Changing a minibinder against a Clostridium PIN domain protein

The target was a PIN domain-containing protein from Clostridium, and the sequence used may represent just one domain of it. The site was a surface built mostly from strands and loops, where hydrophobic side chains lay among acidic and basic ones.

Target sequence: MIYAIYKNKIYLANVRQSKVRLKTRVAELGFNELVDLAGNVHKDIFIKEVDMNDVDIIYEVEYRVLYRGNEYKCLKVAKETVDINYITIFTSDSDIANQCGFIKKEQFIFDKDVSLDEIDALIEIKKPILKFSHLKDQKIKIEQKNIRDYLSNIIE

The binder was a 71-residue miniprotein with three helices.

Starting sequence: DVFRFFSREEVIFYLLSARRKLPRFSPRTRRKFRRAWRAFRRALRTGDEETWRAVNSELNELEDRIFDEGI

The predicted pose of the binder on its target:
Amino acid sequence: MIYAIYKNKIYLANVRQSKVRLKTRVAELGFNELVDLAGNVHKDIFIKEVDMNDVDIIYEVEYRVLYRGNEYKCLKVAKETVDINYITIFTSDSDIANQCGFIKKEQFIFDKDVSLDEIDALIEIKKPILKFSHLKDQKIKIEQKNIRDYLSNIIE
Amino acid sequence: DVFRFFSREEVIFYLLSARRKLPRFSPRTRRKFRRAWRAFRRALRTGDEETWRAVNSELNELEDRIFDEGI
């Protein structure tokens, strides 16, 4: 997911040309209800379009999973991950997949569903993007005991 | 344009993650996802730069729709 910091607040974001679209679930000054391409009004989604030069930073969040002594890439995690109670890790390495019980899904794609209780830690990586790509990535290790609280507080 | 560019690994990550949410997509967004998925499978077979650029184009359009639907 992509985020922007705007006026000291973090928003879910996407980028169109030189504009940043900020999203919130709560009505705020300068945010308007989302009207989709079919003309439907989304009453729980509010959008503000701002100039790229008015945001403090734009970054993408990636995750890694520490599982049984190894670090893996994983599929997108969200608040709902608490309820489904697992994260899917993946590898393109067939030797790791065969030795560690991964399942082939597509050519060069092997995955495994691991419960939140089996995960040693979740690693959050904030990667600055676009005009901010010169800034360093920020990594935070979330220990197993804190994973569910972390996931519950993801901005969506 | 200043659009998000997806590496091959980021494409895989994005499409597999989006596939989980497929039942929650609107019919138009499901159609967009299927187009992106077909382009991805073509890119896996051929591996050429043009087919991977096509996947990137489909993912940027899909991302816009998912963002608008609040999924």
């Amino acid at each position: 997911m992509i985020y922007a910091i705007y006026k000291n607040k973090i928003y879910l974001a996407n980028v169109r040309q030189s504009k940043v679209r900020l999203k919130t679930r709560v009505a705020e000054l300068g945010f308007n209800e989302l009207v989709d391409l079919a003309g439907n009004v989304h009453k729980d989604i509010f959008i503000k379009e701002v100039d790229m030069n008015d945001v403090d930073i734009i970054y993408e969040v990636e995750y890694r999973v520490l599982y049984r002594g190894n670090e893996y890439k994983c599929l997108k995690v969200a608040k709902e991950t608490v309820d489904i109670n697992y994260i899917t890790i993946f590898t393109s390495d067939s030797d790791i997949a065969n030795q560690c019980g991964f399942i082939k899904k597509e050519q060069f794609i092997f995955d495994k569903d691991v419960s939140l209780d089996e995960i040693d830690a979740l690693i959050e990586i904030k990667k600055p993007i676009l005009k901010f790509s010169h800034l360093k990535d920020q990594k935070i290790k979330i220990e197993q005991k804190n994973i569910r609280d972390y996931l519950s507080n993801i901005i969506e | 344009d200043v659009f998000r560019f997806f590496s091959r690994e980021e494409v895989i990550f994005y499409l597999l993650s989006a596939r989980r949410k497929l039942p929650r997509f609107s019919p138009r967004t499901r159609r967009k996802f299927r187009r992106a998925w077909r382009a991805f499978r073509r890119a896996l077979r051929t591996g050429d730069e043009e087919t991977w650029r096509a996947v990137n184009s489909e993912l940027n359009e899909l991302e816009d729709r998912i963002f608008d639907e609040g999924i």

All structures and effects described here came from computational prediction, and none was confirmed by experiment. Each design was made from the best design so far and compared with it. Changes always refer to the binder, and the target's residues are marked as such. The starting design could not be placed on the target with confidence, so it had no reliable contacts to describe.

1. The first design combined L44Y in helix 2 with E69M in helix 3, neither at a position with known contacts. It ranked lower than the start. Its placement also remained uncertain, leaving no structural explanation for the drop.

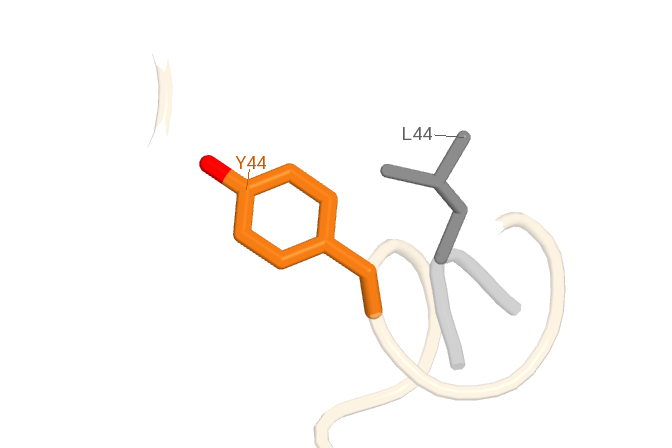
Binder change L44Y, with the old binder laid onto the new pose and no target residue near enough to draw; close-ups show the old side chain in gray, the new one in orange and target residues in blue. Each close-up shows one of several predicted models, with close polar atoms joined by dashes; the description keeps to bonds found in a majority of the models.

2. S17P replaced a small polar residue in helix 1 that had no established partner. The change was predicted to be deleterious, and the binder was still not reliably docked. Proline lacks the backbone NH that a helix uses for hydrogen bonding, so it may have disturbed the fold.

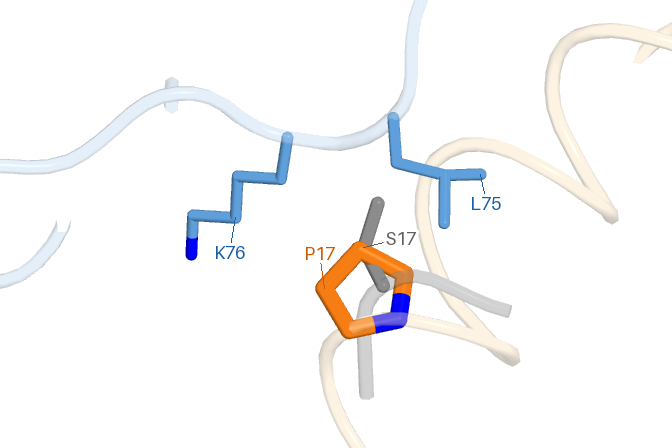
Binder change S17P, shown with target L75 and K76.

3. E63A and E69G removed acidic side chains from helix 3, both with unknown contacts. This design scored below the start and found no settled position. Glycine can loosen a helix, but its effect could not be separated from that of the alanine.

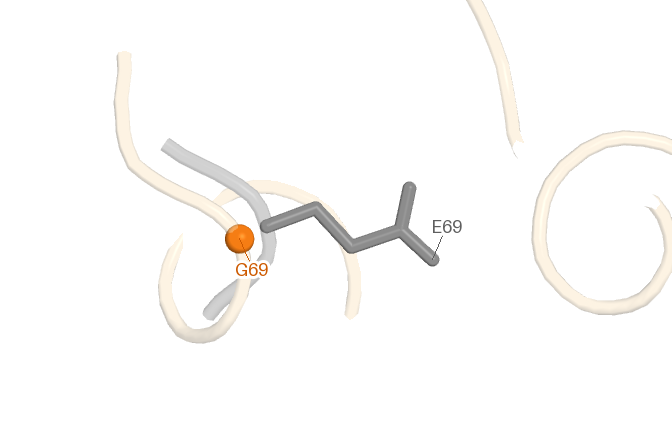
Binder change E69G, with the old binder laid onto the new pose and no target residue near enough to draw.

4. F67E exchanged an aromatic ring in helix 3, whose partners were undetermined, for a negative charge. Predicted binding was weaker. The binder's position stayed doubtful, so the loss of a large hydrophobic group was only a possible cause.

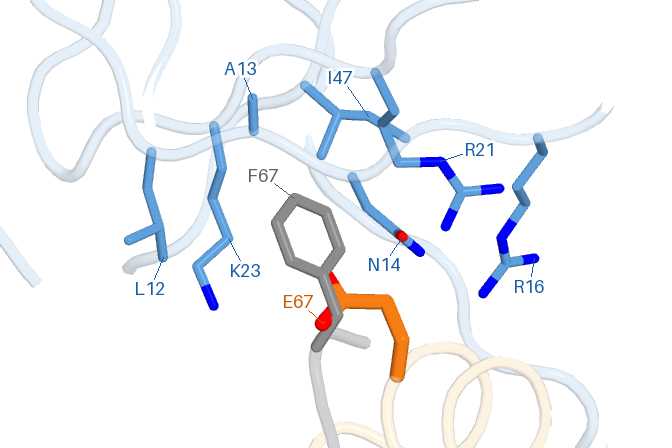
Binder change F67E, shown with target L12, A13, N14, R16, R21, K23 and I47.

5. L16P in helix 1 was paired with R41F in helix 2, and neither old residue could be assigned a contact. The pair ranked lower, again without dependable docking. A proline within the helix was a plausible liability, although the exchange of arginine for phenylalanine could also have contributed.

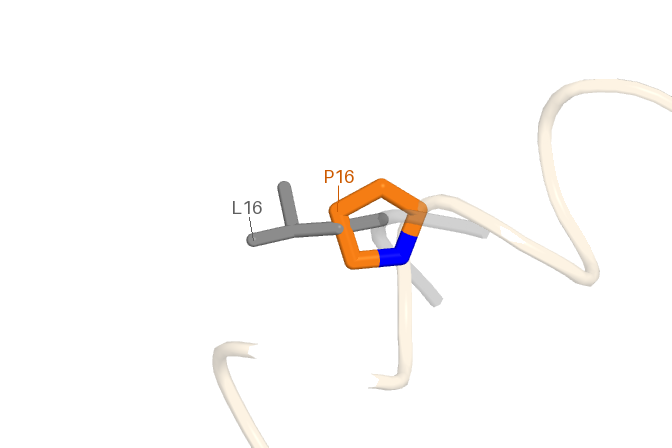
Binder change L16P, with the old binder laid onto the new pose and no target residue near enough to draw.

6. R19E reversed a charge in helix 1, while L44R added one in helix 2. What the old residues touched was unknown. Together the changes were predicted to be deleterious, and the modelled complex was too uncertain to show why.

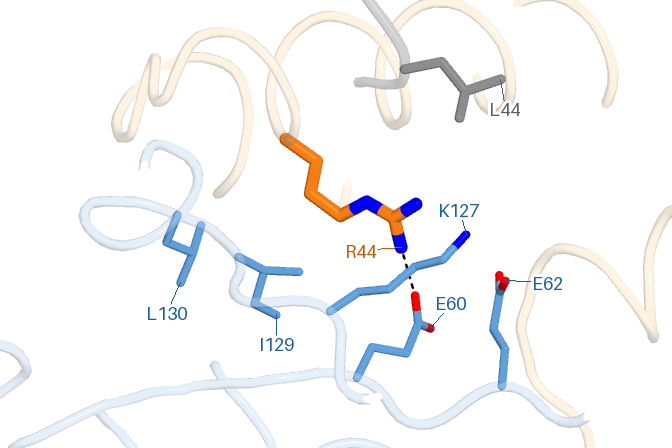
Binder change L44R, with the old binder laid onto the new pose, shown with target E60, E62, K127, I129 and L130.

7. E63Y and F67V added an aromatic ring at one point in helix 3 and removed one at another, both still without defined partners. The design scored below the start, with no trustworthy placement and thus no contacts to explain the result. The starting sequence remained the best design so far.

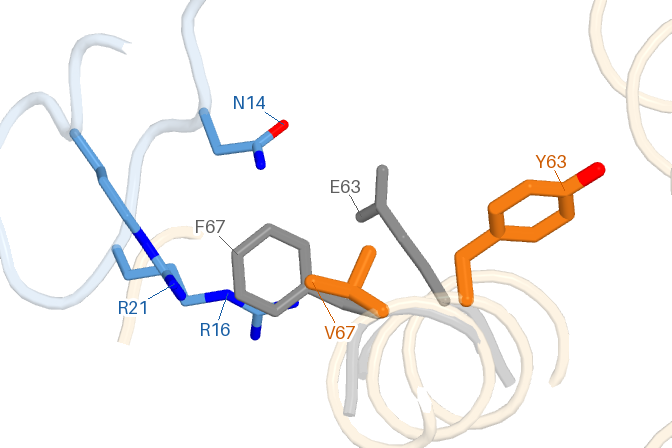
Binder changes F67V and E63Y, with the old binder laid onto the new pose, shown with target N14, R16 and R21.

8. F3M in the N-terminal loop and F13I in helix 1 replaced phenylalanines of unknown role with smaller hydrophobic residues. Predicted binding was much stronger, and both changes were carried forward. The binder now took up a well-defined position, with I13 resting against target L75 and F90 and M3 only grazing target L130. Isoleucine may have fitted this hydrophobic patch better than the bulkier ring, but neither change was tested alone.

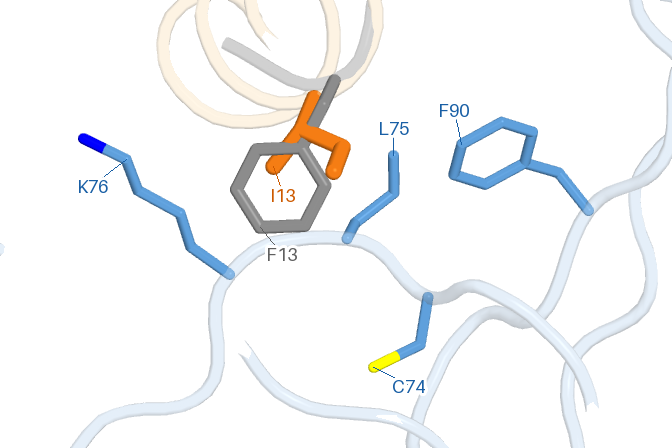
Binder change F13I, shown with target C74, L75, K76 and F90.

9. R4T and R20W each removed an arginine. R4, in the N-terminal loop, had lain against target I2 and formed a salt bridge with target E60. R20, in helix 1, had hydrogen-bonded to target T88 and paired with target D113. The design ranked far lower. T4 merely brushed target I2 and V15, W20 leaned on target I84, and binder E10 lost its salt bridge with target K127. The new packing probably could not replace the charge pairing, though each arginine's share was unresolved.

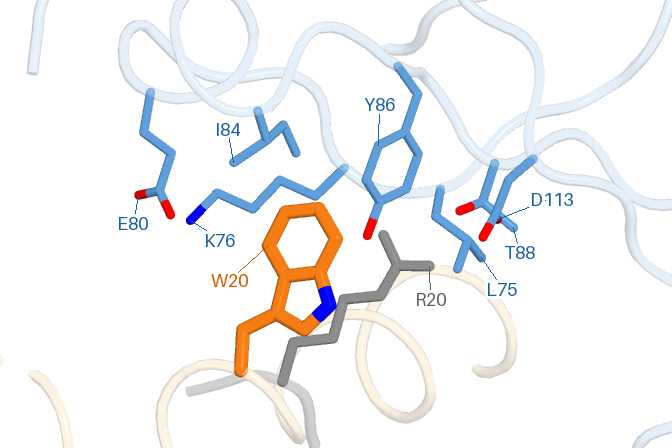
Binder change R20W, shown with target L75, K76, E80, I84, Y86, T88 and D113.

10. V2A shortened a loop residue that had packed against target L130. The change was predicted to be neutral and was not kept. A2 formed a backbone-to-backbone hydrogen bond with target Q17, and binder L16 gained contact with target I109. Either the valine contributed little or these contacts made up for it.

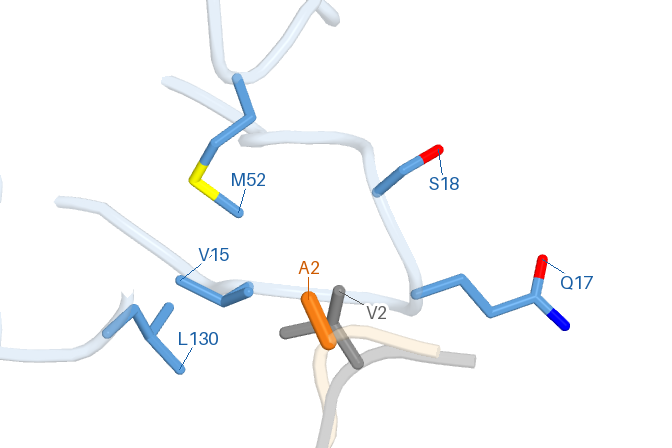
Binder change V2A, shown with target V15, Q17, S18, M52 and L130.

11. D68L put a hydrophobic side chain in helix 3 where aspartate had formed salt bridges with target R16 and R21. It scored above the best design so far and was carried forward. L68 packed against target R21 and L37. Nearby, binder E63 gained a hydrogen bond to target N14, binder R65 reached target L37, and binder F67 met target L12 while leaving target I47. Binder D64 stopped packing against target R16 but paired by charge with both target arginines. Leucine probably suited the nonpolar surface offered by target L37 and the stem of target R21, whereas exposed salt bridges often yield little because they compete with water.

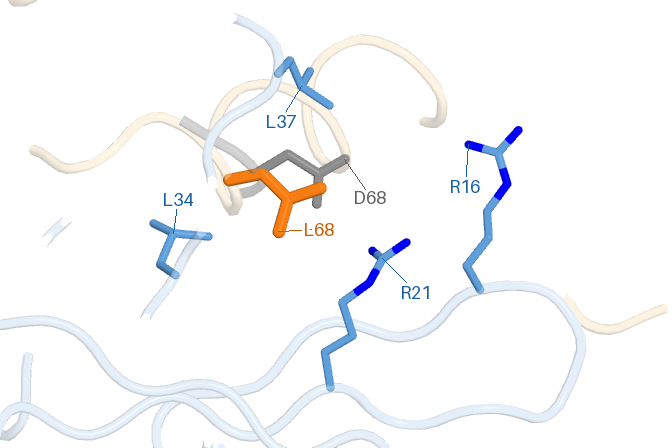
Binder change D68L, shown with target R16, R21, L34 and L37.

12. S17I was combined with E63N. S17 had nestled against target K76 and hydrogen-bonded to its backbone, while E63 had hydrogen-bonded to target N14. Predicted binding was much weaker. I17 still touched target K76 but had no hydroxyl to offer, and N63 hardly reached target N14. Binder R20 lost its bonds to target T88 and D113, and binder R24 its salt bridge with target E80, although binder R19 gained one with target E106. The larger isoleucine may have displaced this end of helix 1, but E63N could have shared the responsibility.

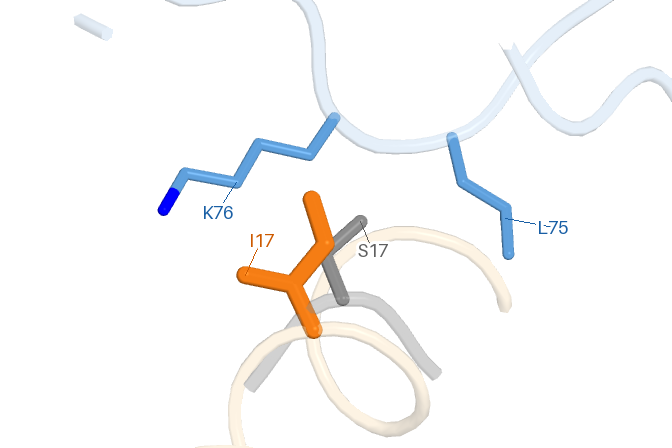
Binder change S17I, shown with target L75 and K76.

13. I13T and F67E made hydrophobic positions polar in helices 1 and 3. I13 had sat against target L75 and F90. F67 had lain across target L12, A13, N14, R21 and K23, with its backbone hydrogen-bonded to the last of these. The pair was predicted to be strongly deleterious, and the binder no longer had a credible placement. Removing nonpolar surface from both helices probably undermined the interface. F67E had also ranked lower alone in design 4, albeit in a binder that was already poorly placed.

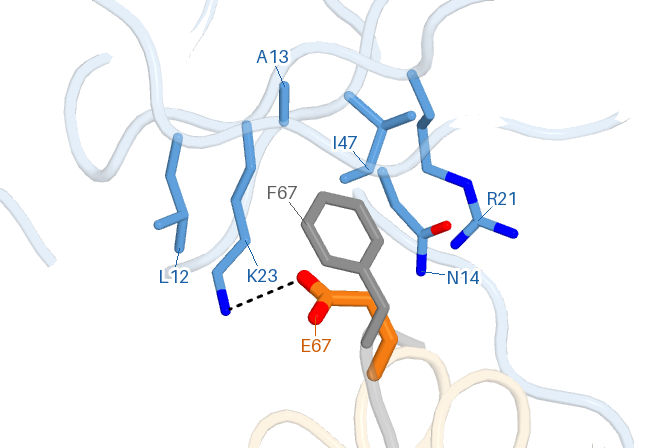
Binder change F67E, shown with target L12, A13, N14, R21, K23 and I47.

14. D64G and R65Q removed neighboring charges from helix 3. D64 had hydrogen-bonded to target N14 and formed salt bridges with target R16 and R21, and R65 had rested on target L37. The design ranked about level and was set aside. G64 only skimmed target N14 and R21, Q65 had no consistent partner, and binder E63 lost its hydrogen bond. Binder L68 shifted from target L37 to target L34 and I47, while binder R19 paired with target E106. The lost polar contacts were apparently dispensable, or were offset by the new ones.

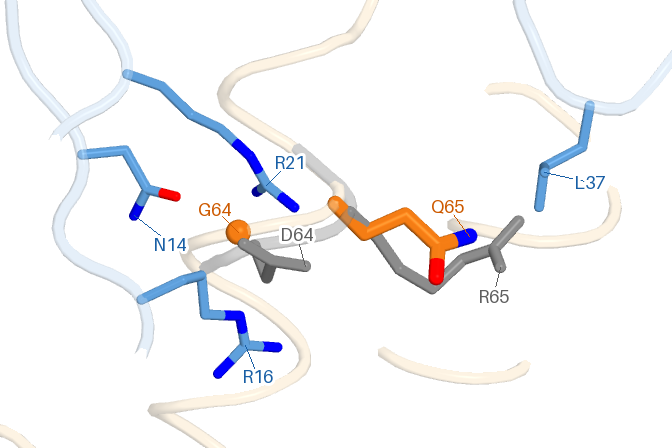
Binder changes D64G and R65Q, shown with target N14, R16, R21 and L37.

15. W37L in helix 2 accompanied N60Y in helix 3. W37 had made only glancing contact with target E106, and N60 had no regular partner. Predicted binding was essentially unchanged, so neither change was retained. The new leucine stayed clear of the target, while Y60 packed against target R16 and made a backbone hydrogen bond with it. Binder L16 reached target I109, and binder R19 and E63 formed salt bridges with target E106 and R16, respectively. The added contacts did not explain the flat result.

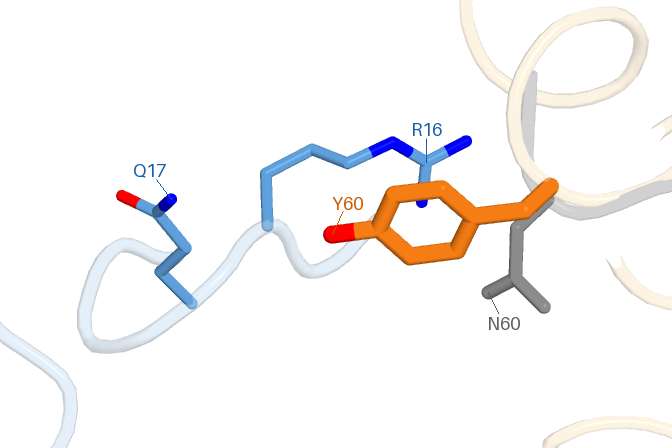
Binder change N60Y, shown with target R16 and Q17.

16. R24K kept the positive charge of a helix 1 residue that had formed a salt bridge with target E80. It scored about the same as the best design so far and was not adopted. K24 scarcely touched target E80, and binder D64 gained packing against target R16. This salt bridge therefore seemed to matter little.

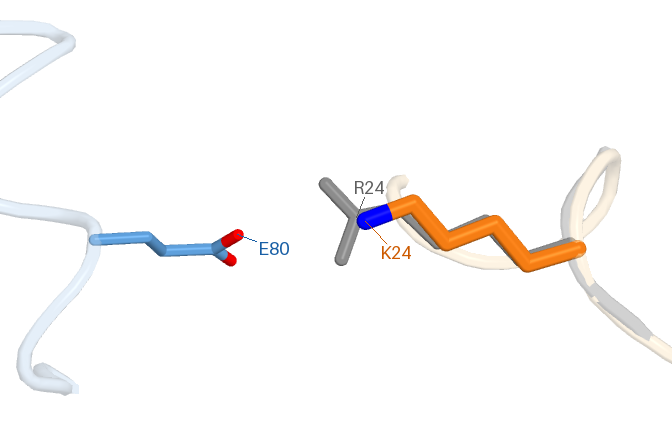
Binder change R24K, shown with target E80.

17. N60F and R65F placed aromatic rings in helix 3, where N60 had lacked a lasting contact and R65 had lain against target L37. The combination was predicted to be neutral and was not kept. F60 met target R16 through packing and a backbone hydrogen bond, as tyrosine had, while F65 kept the contact with target L37. Binder D64 also packed against target R16. These positions probably lay at the rim, where extra bulk added little.

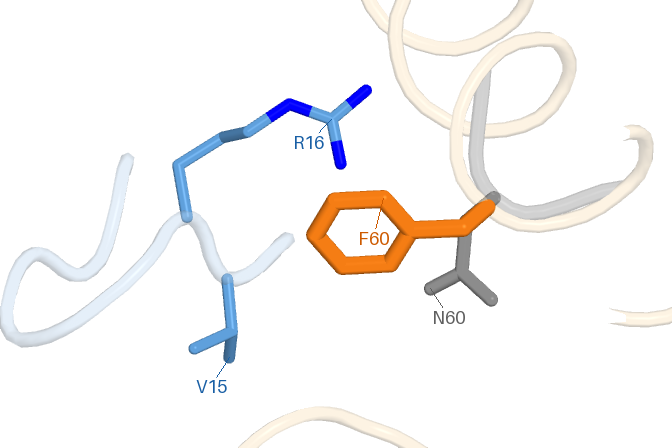
Binder change N60F, shown with target V15 and R16.

The best design overall was design 11, which carried F3M, F13I and D68L. It ranked far higher than the start, and its interface was predicted with confidence.

Final sequence: DVMRFFSREEVIIYLLSARRKLPRFSPRTRRKFRRAWRAFRRALRTGDEETWRAVNSELNELEDRIFLEGI

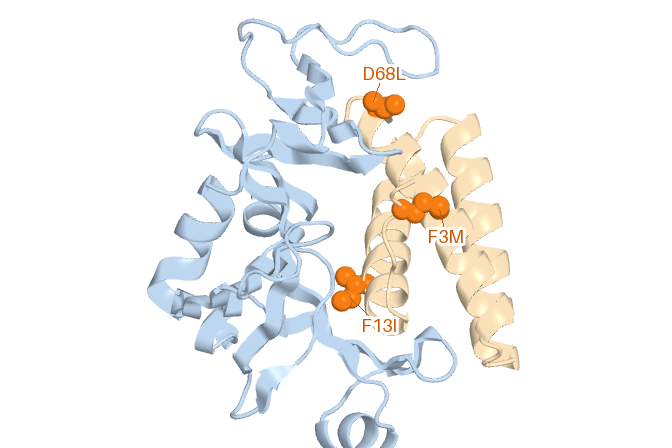
The whole final complex, with the target in pale blue, the binder in pale orange and the side chains that differ from the start as orange spheres.

The predictions favored a binder that covered separate hydrophobic patches on this target. On one side, binder I12, I13 and L16 together covered target L75, F90 and I109, with binder F40 and L44 also meeting target I109. A medium-sized aliphatic residue appeared to suit position 13. On the other side, the ring of binder F67 spread over target L12 to N14, R21 and K23, and binder L68 packed against target R21 and L37. The preference for leucine over aspartate at 68 was the only gain traced to a single change.

Among polar residues, the predictions favored keeping the small hydroxyl of binder S17 beside the backbone of target K76, and binder R4 and R20 opposite target E60 and D113, although that evidence came from paired changes. Binder positions 2, 24, 37, 60, 64 and 65 tolerated the replacements tried, and extra contacts there brought no predicted gain. Designs ranked lower when they put proline in helix 1, made positions 13 and 67 polar, or included a bulky hydrophobic residue in place of S17 or R20.